How can a small helical protein grip a surface that mixes positive charge, aromatic rings and exposed loop backbone? The target, a zinc finger Ogr/Delta-type domain-containing protein from Leptolyngbya sp. 'hensonii', presents all three, and a binder must repay the cost of displacing water from its polar groups.

The target sequence is: MCPYCGAVAIVDDGNKVYQTTAHGPMWICANYPDCDAYVGAHPDGKPLGTLANAELRRLRQQVHKAFNPIWKDGALSRGEAYGWLAAAMGLNRQTAHIGQFDVEQCKQALEICQEKNANP

The starting design, a 68-residue minibinder with three helices, is: MSEAEREAADRAEFLRRRAVLLKKLRAKRRKAEASGDEDGVDEVDDQLDLLFSLQNLSEFQEFVRMIQ

Predicted structure:
């Protein structure tokens, strides 16, 4: 179910978004392109996260950029970094995946990660 | 070259490079999964999520620099 327009989400081979089949599979809103929500999928059809429009996709991208240095350049392992982020956001570790974040969660995560990077 | 032609060329390059990287990441994920490397699978899944969030060549180029 698309969170933006309420239409069903469908599995696509990537052609609707990328005009070629080399980029799927993905879940896409049935109202695409009027509703531009989609999310990547594994080859077996399991979604990588939740459907996201362009705004949310850009925010998730920014969160990844801010989060990665915390474990790549810091003392924390990747697992420890996600545990820390989840705690700071008040989330269960199991639900603290960036591909699952909504707009509010992305903004929260981005601020938390940016502050951490400034005060390691 | 017109602005429209440059934009089309950038999109074609983005899609070509994206397709290559997607295939490589999925192969990396299969290898990590087969060896029981749960952290490696989770890391690749984050990289796949980021890849699906990229919308243009500029963002893709920044992503490639970040994962190196």
């Amino acid at each position: 179910m698309c969170p933006y327009c309420g239409a069903v989400a469908i599995v696509d081979d990537g052609n609707k978004v990328y005009q070629t089949t080399a980029h799927g599979p993905m879940w896409i809103c049935a109202n695409y392109p009027d509703c531009d929500a989609y999310v990547g999928a594994h080859p077996d059809g399991k979604p990588l996260g939740t459907l996201a429009n362009a705004e949310l996709r850009r925010l998730r991208q920014q969160v990844h950029k801010a989060f990665n240095p915390i474990w790549k350049d810091g003392a924390l392992s990747r697992g420890e970094a996600y545990g820390w982020l989840a705690a700071a956001m008040g989330l269960n570790r199991q639900t603290a995946h960036i591909g699952q974040f909504d707009v509010e969660q992305c903004k929260q995560a981005l601020e938390i990660c940016q502050e951490k990077n400034a005060n390691p | 070259m017109s602005e429209a032609e440059r934009e089309a060329a950038d999109r074609a390059e983005f899609l070509r490079r994206r397709a290559v990287l997607l295939k490589k990441l999925r192969a990396k994920r299969r290898k990590a999964e087969a060896s029981g490397d749960e952290d490696g699978v989770d890391e690749v899944d984050d990289q796949l999520d980021l890849l699906f969030s990229l919308q243009n060549l500029s963002e893709f180029q920044e992503f490639v620099r970040m994962i190196q």

Structures and outcomes here are computed rather than measured, with each mutation's effect inferred from how a structure prediction model rates the interface. Each step mutates the template, the best design so far, and is compared with it.

What does Glu62Asp do in the binder's third helix? The predicted effect is neutral, and the template stays. Glu62 packs against the target's Lys65 and forms a salt bridge with it. Aspartate, one methylene shorter, gives up the packing but keeps the bridge, suggesting that the extra reach adds little.

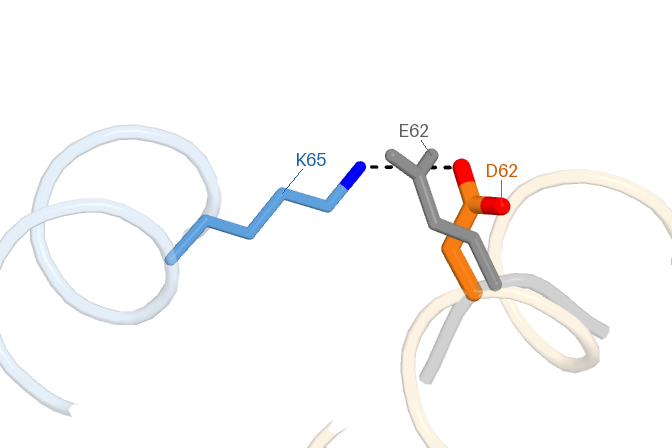
Glu62Asp beside the target's Lys65, with the old side chain in gray, the new one in orange and target residues in blue. In every panel, a dashed line is a polar contact in that particular model; the text counts only contacts that most of the models share.

How does the binder fare with Leu54Met/Glu59Asp? The modelled interaction is about as strong as before, so neither mutation is kept. In the loop after the second helix, Met54 trades leucine's packing on the target's Gln61 for a backbone hydrogen bond to the target's Tyr18. In the third helix, Asp59 retains the salt bridge to the target's Arg58 but loses its hold on Gln61. New packing elsewhere, including the binder's Phe14 on Tyr18, may offset these losses.

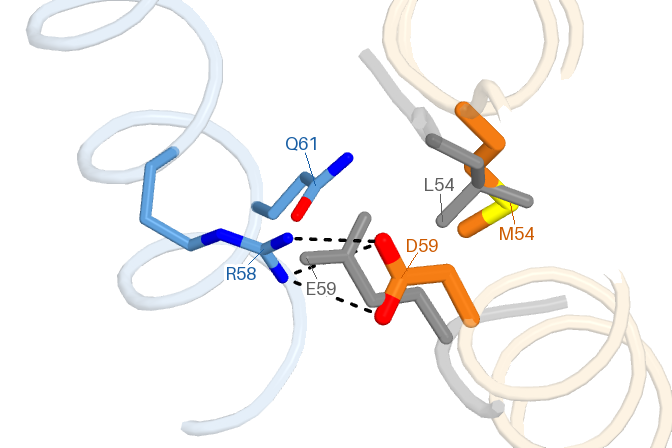
Leu54Met/Glu59Asp with the target's Arg58 and Gln61.

What happens when the first and third helices change together in Arg18Met/Glu62Asp? Predicted binding holds steady, and the template is unchanged. Arg18 both packs against and hydrogen bonds to the target's Tyr18 and His23, whereas methionine offers only the packing. The binder's neighboring Ala19 gains contact with His23, perhaps compensating, and Asp62 again pairs with the target's Lys65.

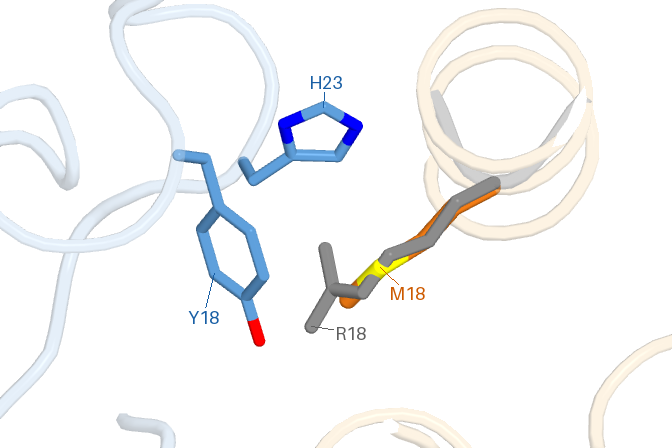
Arg18Met with the target's Tyr18 and His23.

What follows from Ser53Thr, at the end of the second helix? It is predicted to boost binding, and this variant becomes the template. Serine rests against the target's Arg57. Threonine keeps that contact, packs on the target's Gln61 as well, and hydrogen bonds to it through the binder's backbone. The added methyl group probably fills a little space while leaving the side chain small and polar.

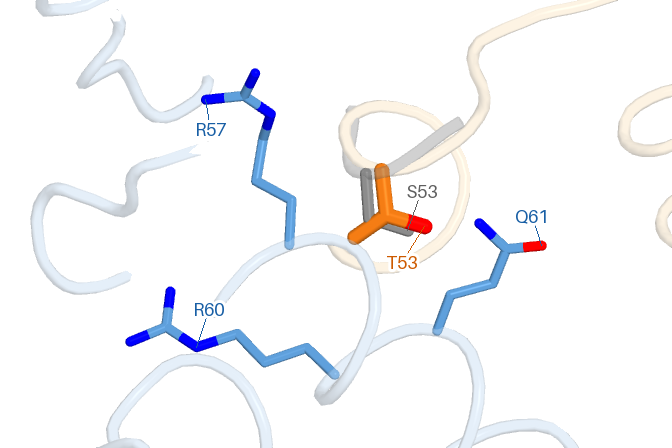
Ser53Thr with the target's Arg57, Arg60 and Gln61.

Next door in the loop, what is the effect of Leu54Ile? The model shows no clear difference, and leucine stays. Isoleucine, which branches closer to the backbone, only grazes the target's Tyr18 and Gln61, where leucine packs on Gln61. The binder's Glu59 also lets go of Gln61, while Thr53 gains a hydrogen bond to it. These contacts appear to be exchangeable at little cost.

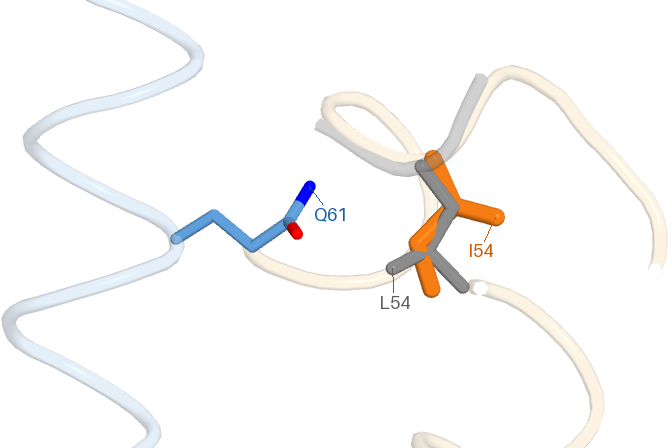
Leu54Ile beside the target's Gln61.

How does the interface respond to Arg26Glu/Glu59Val? The modelled interaction gets weaker, and the pair is dropped. From the first helix, Arg26 hydrogen bonds to the backbone of the target's Gly24 and Ala41. Glutamate still packs on the target's Pro43 but cannot donate hydrogen bonds to backbone carbonyls. Val59, meanwhile, loses glutamate's hydrogen bond and packing with the target's Gln61. Earlier variants lose that Gln61 contact without penalty, which casts suspicion on position 26, though neither mutation is tested alone.

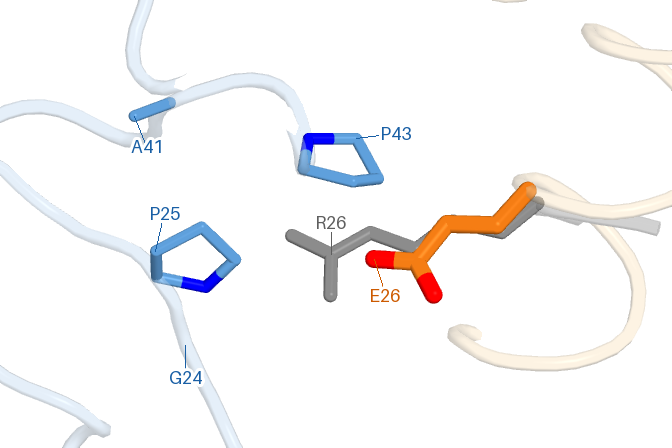
Arg26Glu with the target's Gly24, Pro25, Ala41 and Pro43.

What comes of Ala19Arg/Glu62Asp? The predicted effect is positive, and both mutations enter the template. Ala19, in the first helix, scarcely reaches the target's Ala22 and His23. Arginine packs on both and hydrogen bonds to the target's Thr20 and the backbone of Thr21, while the binder's Arg18 adds a bond to the His23 backbone. Asp62 keeps its bridge to the target's Lys65. Since Glu62Asp alone was neutral earlier, the likelier source of the gain is arginine's long reach along this polar loop.

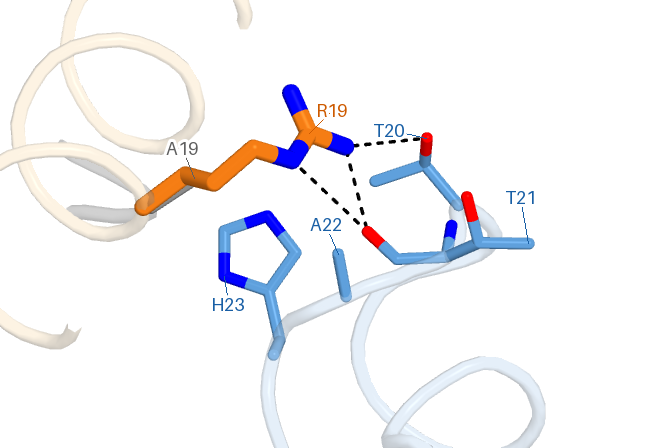
Ala19Arg with the target's Thr20, Thr21, Ala22 and His23.

What does Arg18Met do by itself on this template? It is predicted to diminish binding sharply, so arginine remains. Methionine again packs on the target's Tyr18 and His23 without hydrogen bonding to them. This time the binder's Arg19 also loses its bonds to the target's Thr20 and Thr21. Arg18 may hold the loop where Arg19 can engage it, which would explain why the mutation was tolerated alongside Ala19.

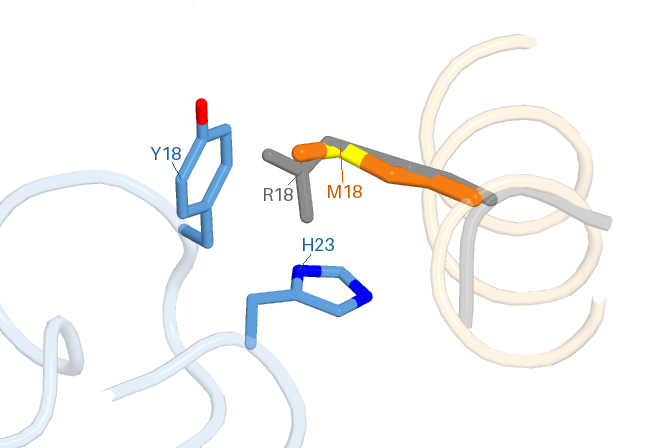
Arg18Met with the target's Tyr18 and His23.

In the second helix, what does Asp49Ser bring? Predicted binding is essentially unchanged, and the mutation is not kept. Aspartate packs against the target's His64 and hydrogen bonds to it, while the smaller serine merely brushes the target's Leu48 and Gly99. The binder's Met66 picks up packing on His64. Aspartate's contribution therefore seems modest or replaceable.

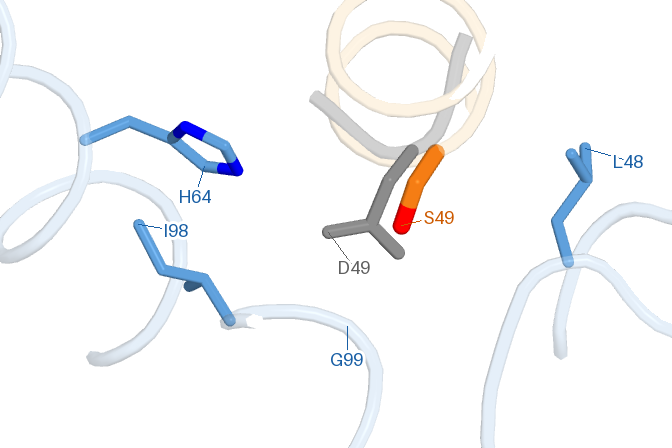
Asp49Ser with the target's Leu48, His64, Ile98 and Gly99.

Where does Arg18Met/Asp46Glu leave the design? The predicted effect is negative, and the template stands. In the second helix, Glu46 reproduces aspartate's contacts with the target: a salt bridge to Arg78, a hydrogen bond to Tyr82, and packing on His64 and Tyr82. Met18 lacks arginine's hydrogen bonds, and the binder's Arg19 again releases the target's Thr20 and Thr21. That repeated pattern points to Arg18Met as the probable cause.

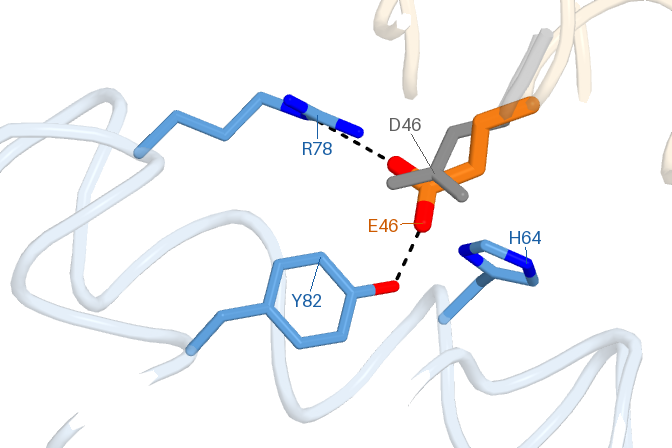
Asp46Glu with the target's His64, Arg78 and Tyr82.

What happens with Leu22Ile, an exchange of isomers in the first helix? The modelled interaction gets much weaker, and leucine is retained. Leucine packs on the target's His23, whereas isoleucine makes only glancing contact with it and the adjacent Ala22. The binder's Leu15 also loses its packing on His23, and Arg18 its hydrogen bonds to it. With size and hydrophobicity unchanged, shape is the likely issue, as leucine seems to seat the histidine for its other partners.

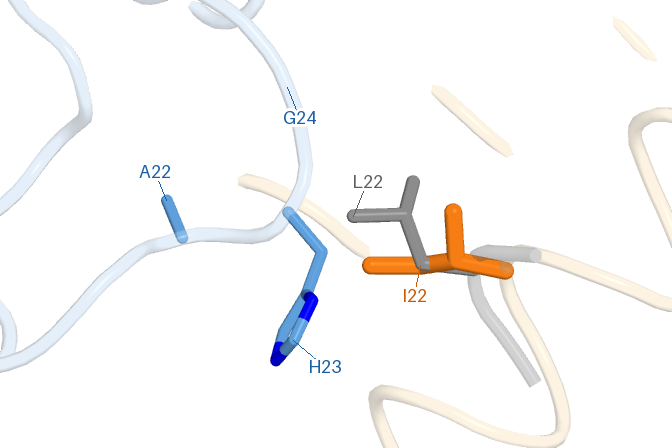
Leu22Ile with the target's Ala22, His23 and Gly24.

How does the combination Arg18Met/Asp49Ser perform? It is predicted to diminish binding and is set aside. Ser49 leaves the target's His64 to pack on the target's Leu48 and hydrogen bond to its backbone. Met18 once more offers only packing, and the binder's Arg19 loses its bonds to the target's Thr20 and Thr21. The decline is milder than with Arg18Met alone, a difference the contacts do not clearly explain.

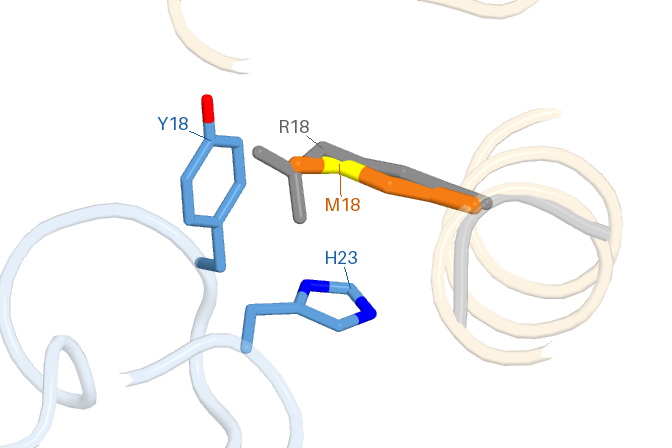
Arg18Met with the target's Tyr18 and His23.

What about Leu22Ala/Arg26Lys, both in the first helix? The predicted effect is strongly negative, so the template keeps both residues. Alanine makes no lasting contact where leucine meets the target's His23. Lysine preserves the positive charge but hardly touches the target's Ala41 and Pro43, and arginine's bonds to the target backbone disappear. The binder's Arg18 and Arg19 lose hydrogen bonds too. This suggests a general loosening along the target loop, with each mutation's share unknown.

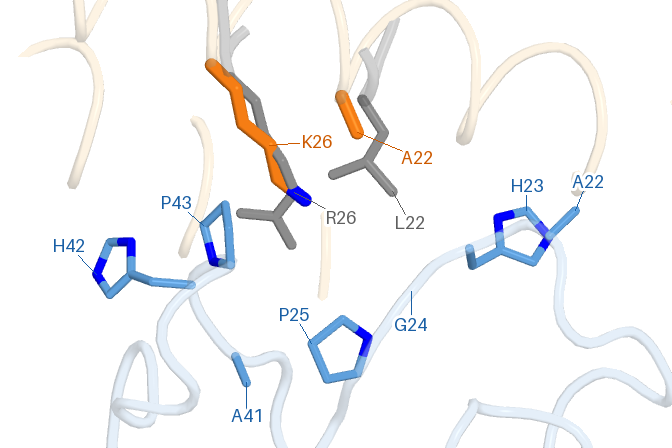
Leu22Ala/Arg26Lys with the target's Ala22, His23, Gly24, Ala41 and Pro43.

Earlier in the same helix, what does Arg11Gln do? The modelled interaction stays about level, and the template is unaltered. Arginine hydrogen bonds to the target's Gln19, while the shorter glutamine finds no stable partner. A bond at the rim of an interface competes with water, which may be why this one is dispensable.

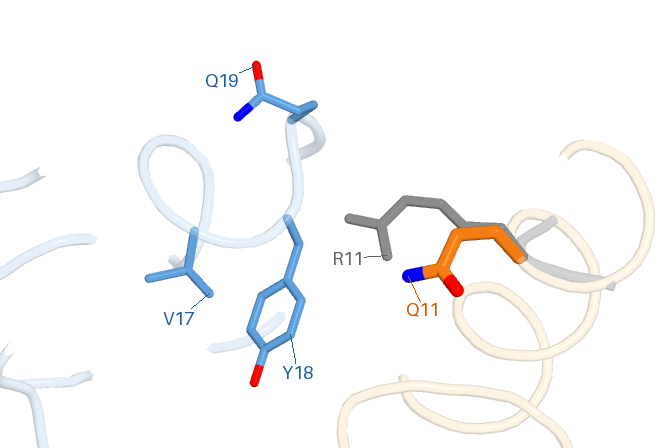
Arg11Gln with the target's Val17, Tyr18 and Gln19.

What is the result of Asp49His/Leu50His in the second helix? The modelled interaction gets stronger, making this the new template. His49 hydrogen bonds to the target's His64, as aspartate does, and also packs on the target's Leu48, Arg60 and Gly99. His50 keeps leucine's contact with His64 but loses the one with the target's Gln61. A ring at position 49 plausibly fills space that aspartate and serine leave open, but the gain can only be credited to the pair.

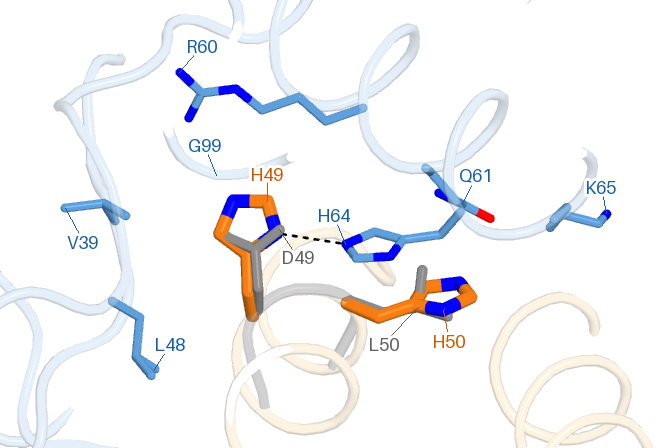
Asp49His/Leu50His with the target's Leu48, Arg60, Gln61, His64 and Gly99.

How does Glu43Leu/His49Lys, also in the second helix, turn out? It is predicted to diminish binding greatly and is not adopted. In the template, Glu43 lies against the target's Trp71 and Arg78, and His49 fits among the target's Leu48, Arg60, His64 and Gly99. The variant cannot be placed reliably on the target, so its contacts are unknown. Removing an acid near Arg78 and adding a positive charge near Arg60 could each be unfavorable, but this is conjecture.

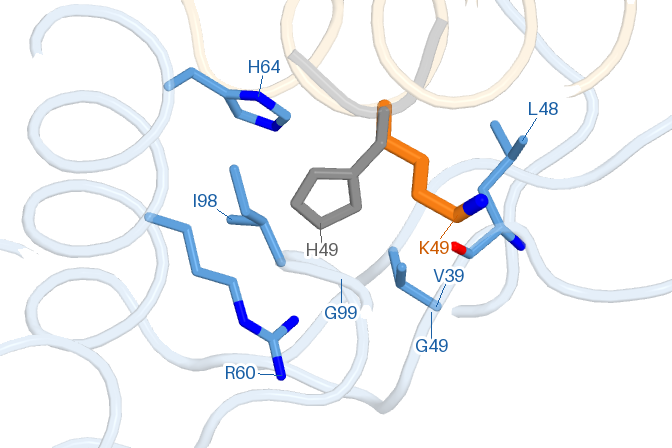
His49Lys, laid onto the earlier design's pose, with the target's Leu48, Arg60, His64 and Gly99.

The best design overall carries Ala19Arg/Asp49His/Leu50His/Ser53Thr/Glu62Asp. Its interface is modelled with confidence, and it is predicted to bind far more strongly than the starting design.

Its sequence is: MSEAEREAADRAEFLRRRRVLLKKLRAKRRKAEASGDEDGVDEVDDQLHHLFTLQNLSEFQDFVRMIQ

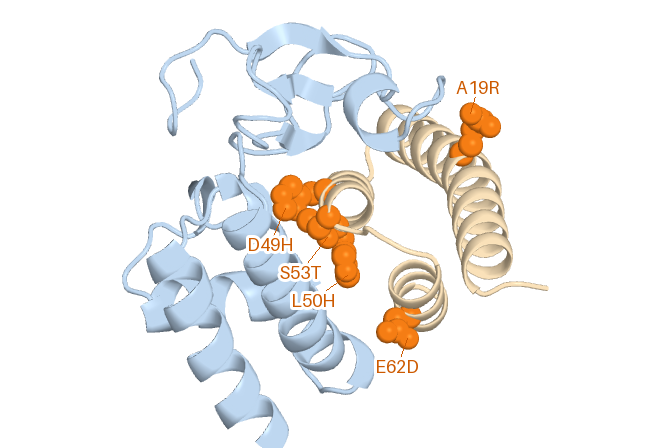
The final complex, with the target in pale blue, the binder in pale orange and side chains that differ from the start as orange spheres.

What, then, does this target want? Along its loop from Tyr18 to Gly24, the predictions favor long hydrogen bond donors and closely fitted packing from the binder's first helix: arginines together at 18 and 19, leucine at 22 against the target's His23, and probably arginine at 26, reaching the target's backbone.

In the binder's second helix, they favor the histidine pair at 49 and 50 near the target's His64, and threonine at 53 against the target's Arg57 and Gln61. Acids at binder positions 46 and 62 pair with the target's Arg78 and Lys65, and either aspartate or glutamate keeps those bridges. Binder positions 11 and 54 appear more forgiving.

The predictions argue against methionine at 18 once Arg19 is present, isoleucine at 22, and the combinations Arg26Glu/Glu59Val, Leu22Ala/Arg26Lys and Glu43Leu/His49Lys. Around the target's His23 especially, they favor preserving the whole network, because changing one side chain can cost its neighbors their contacts too.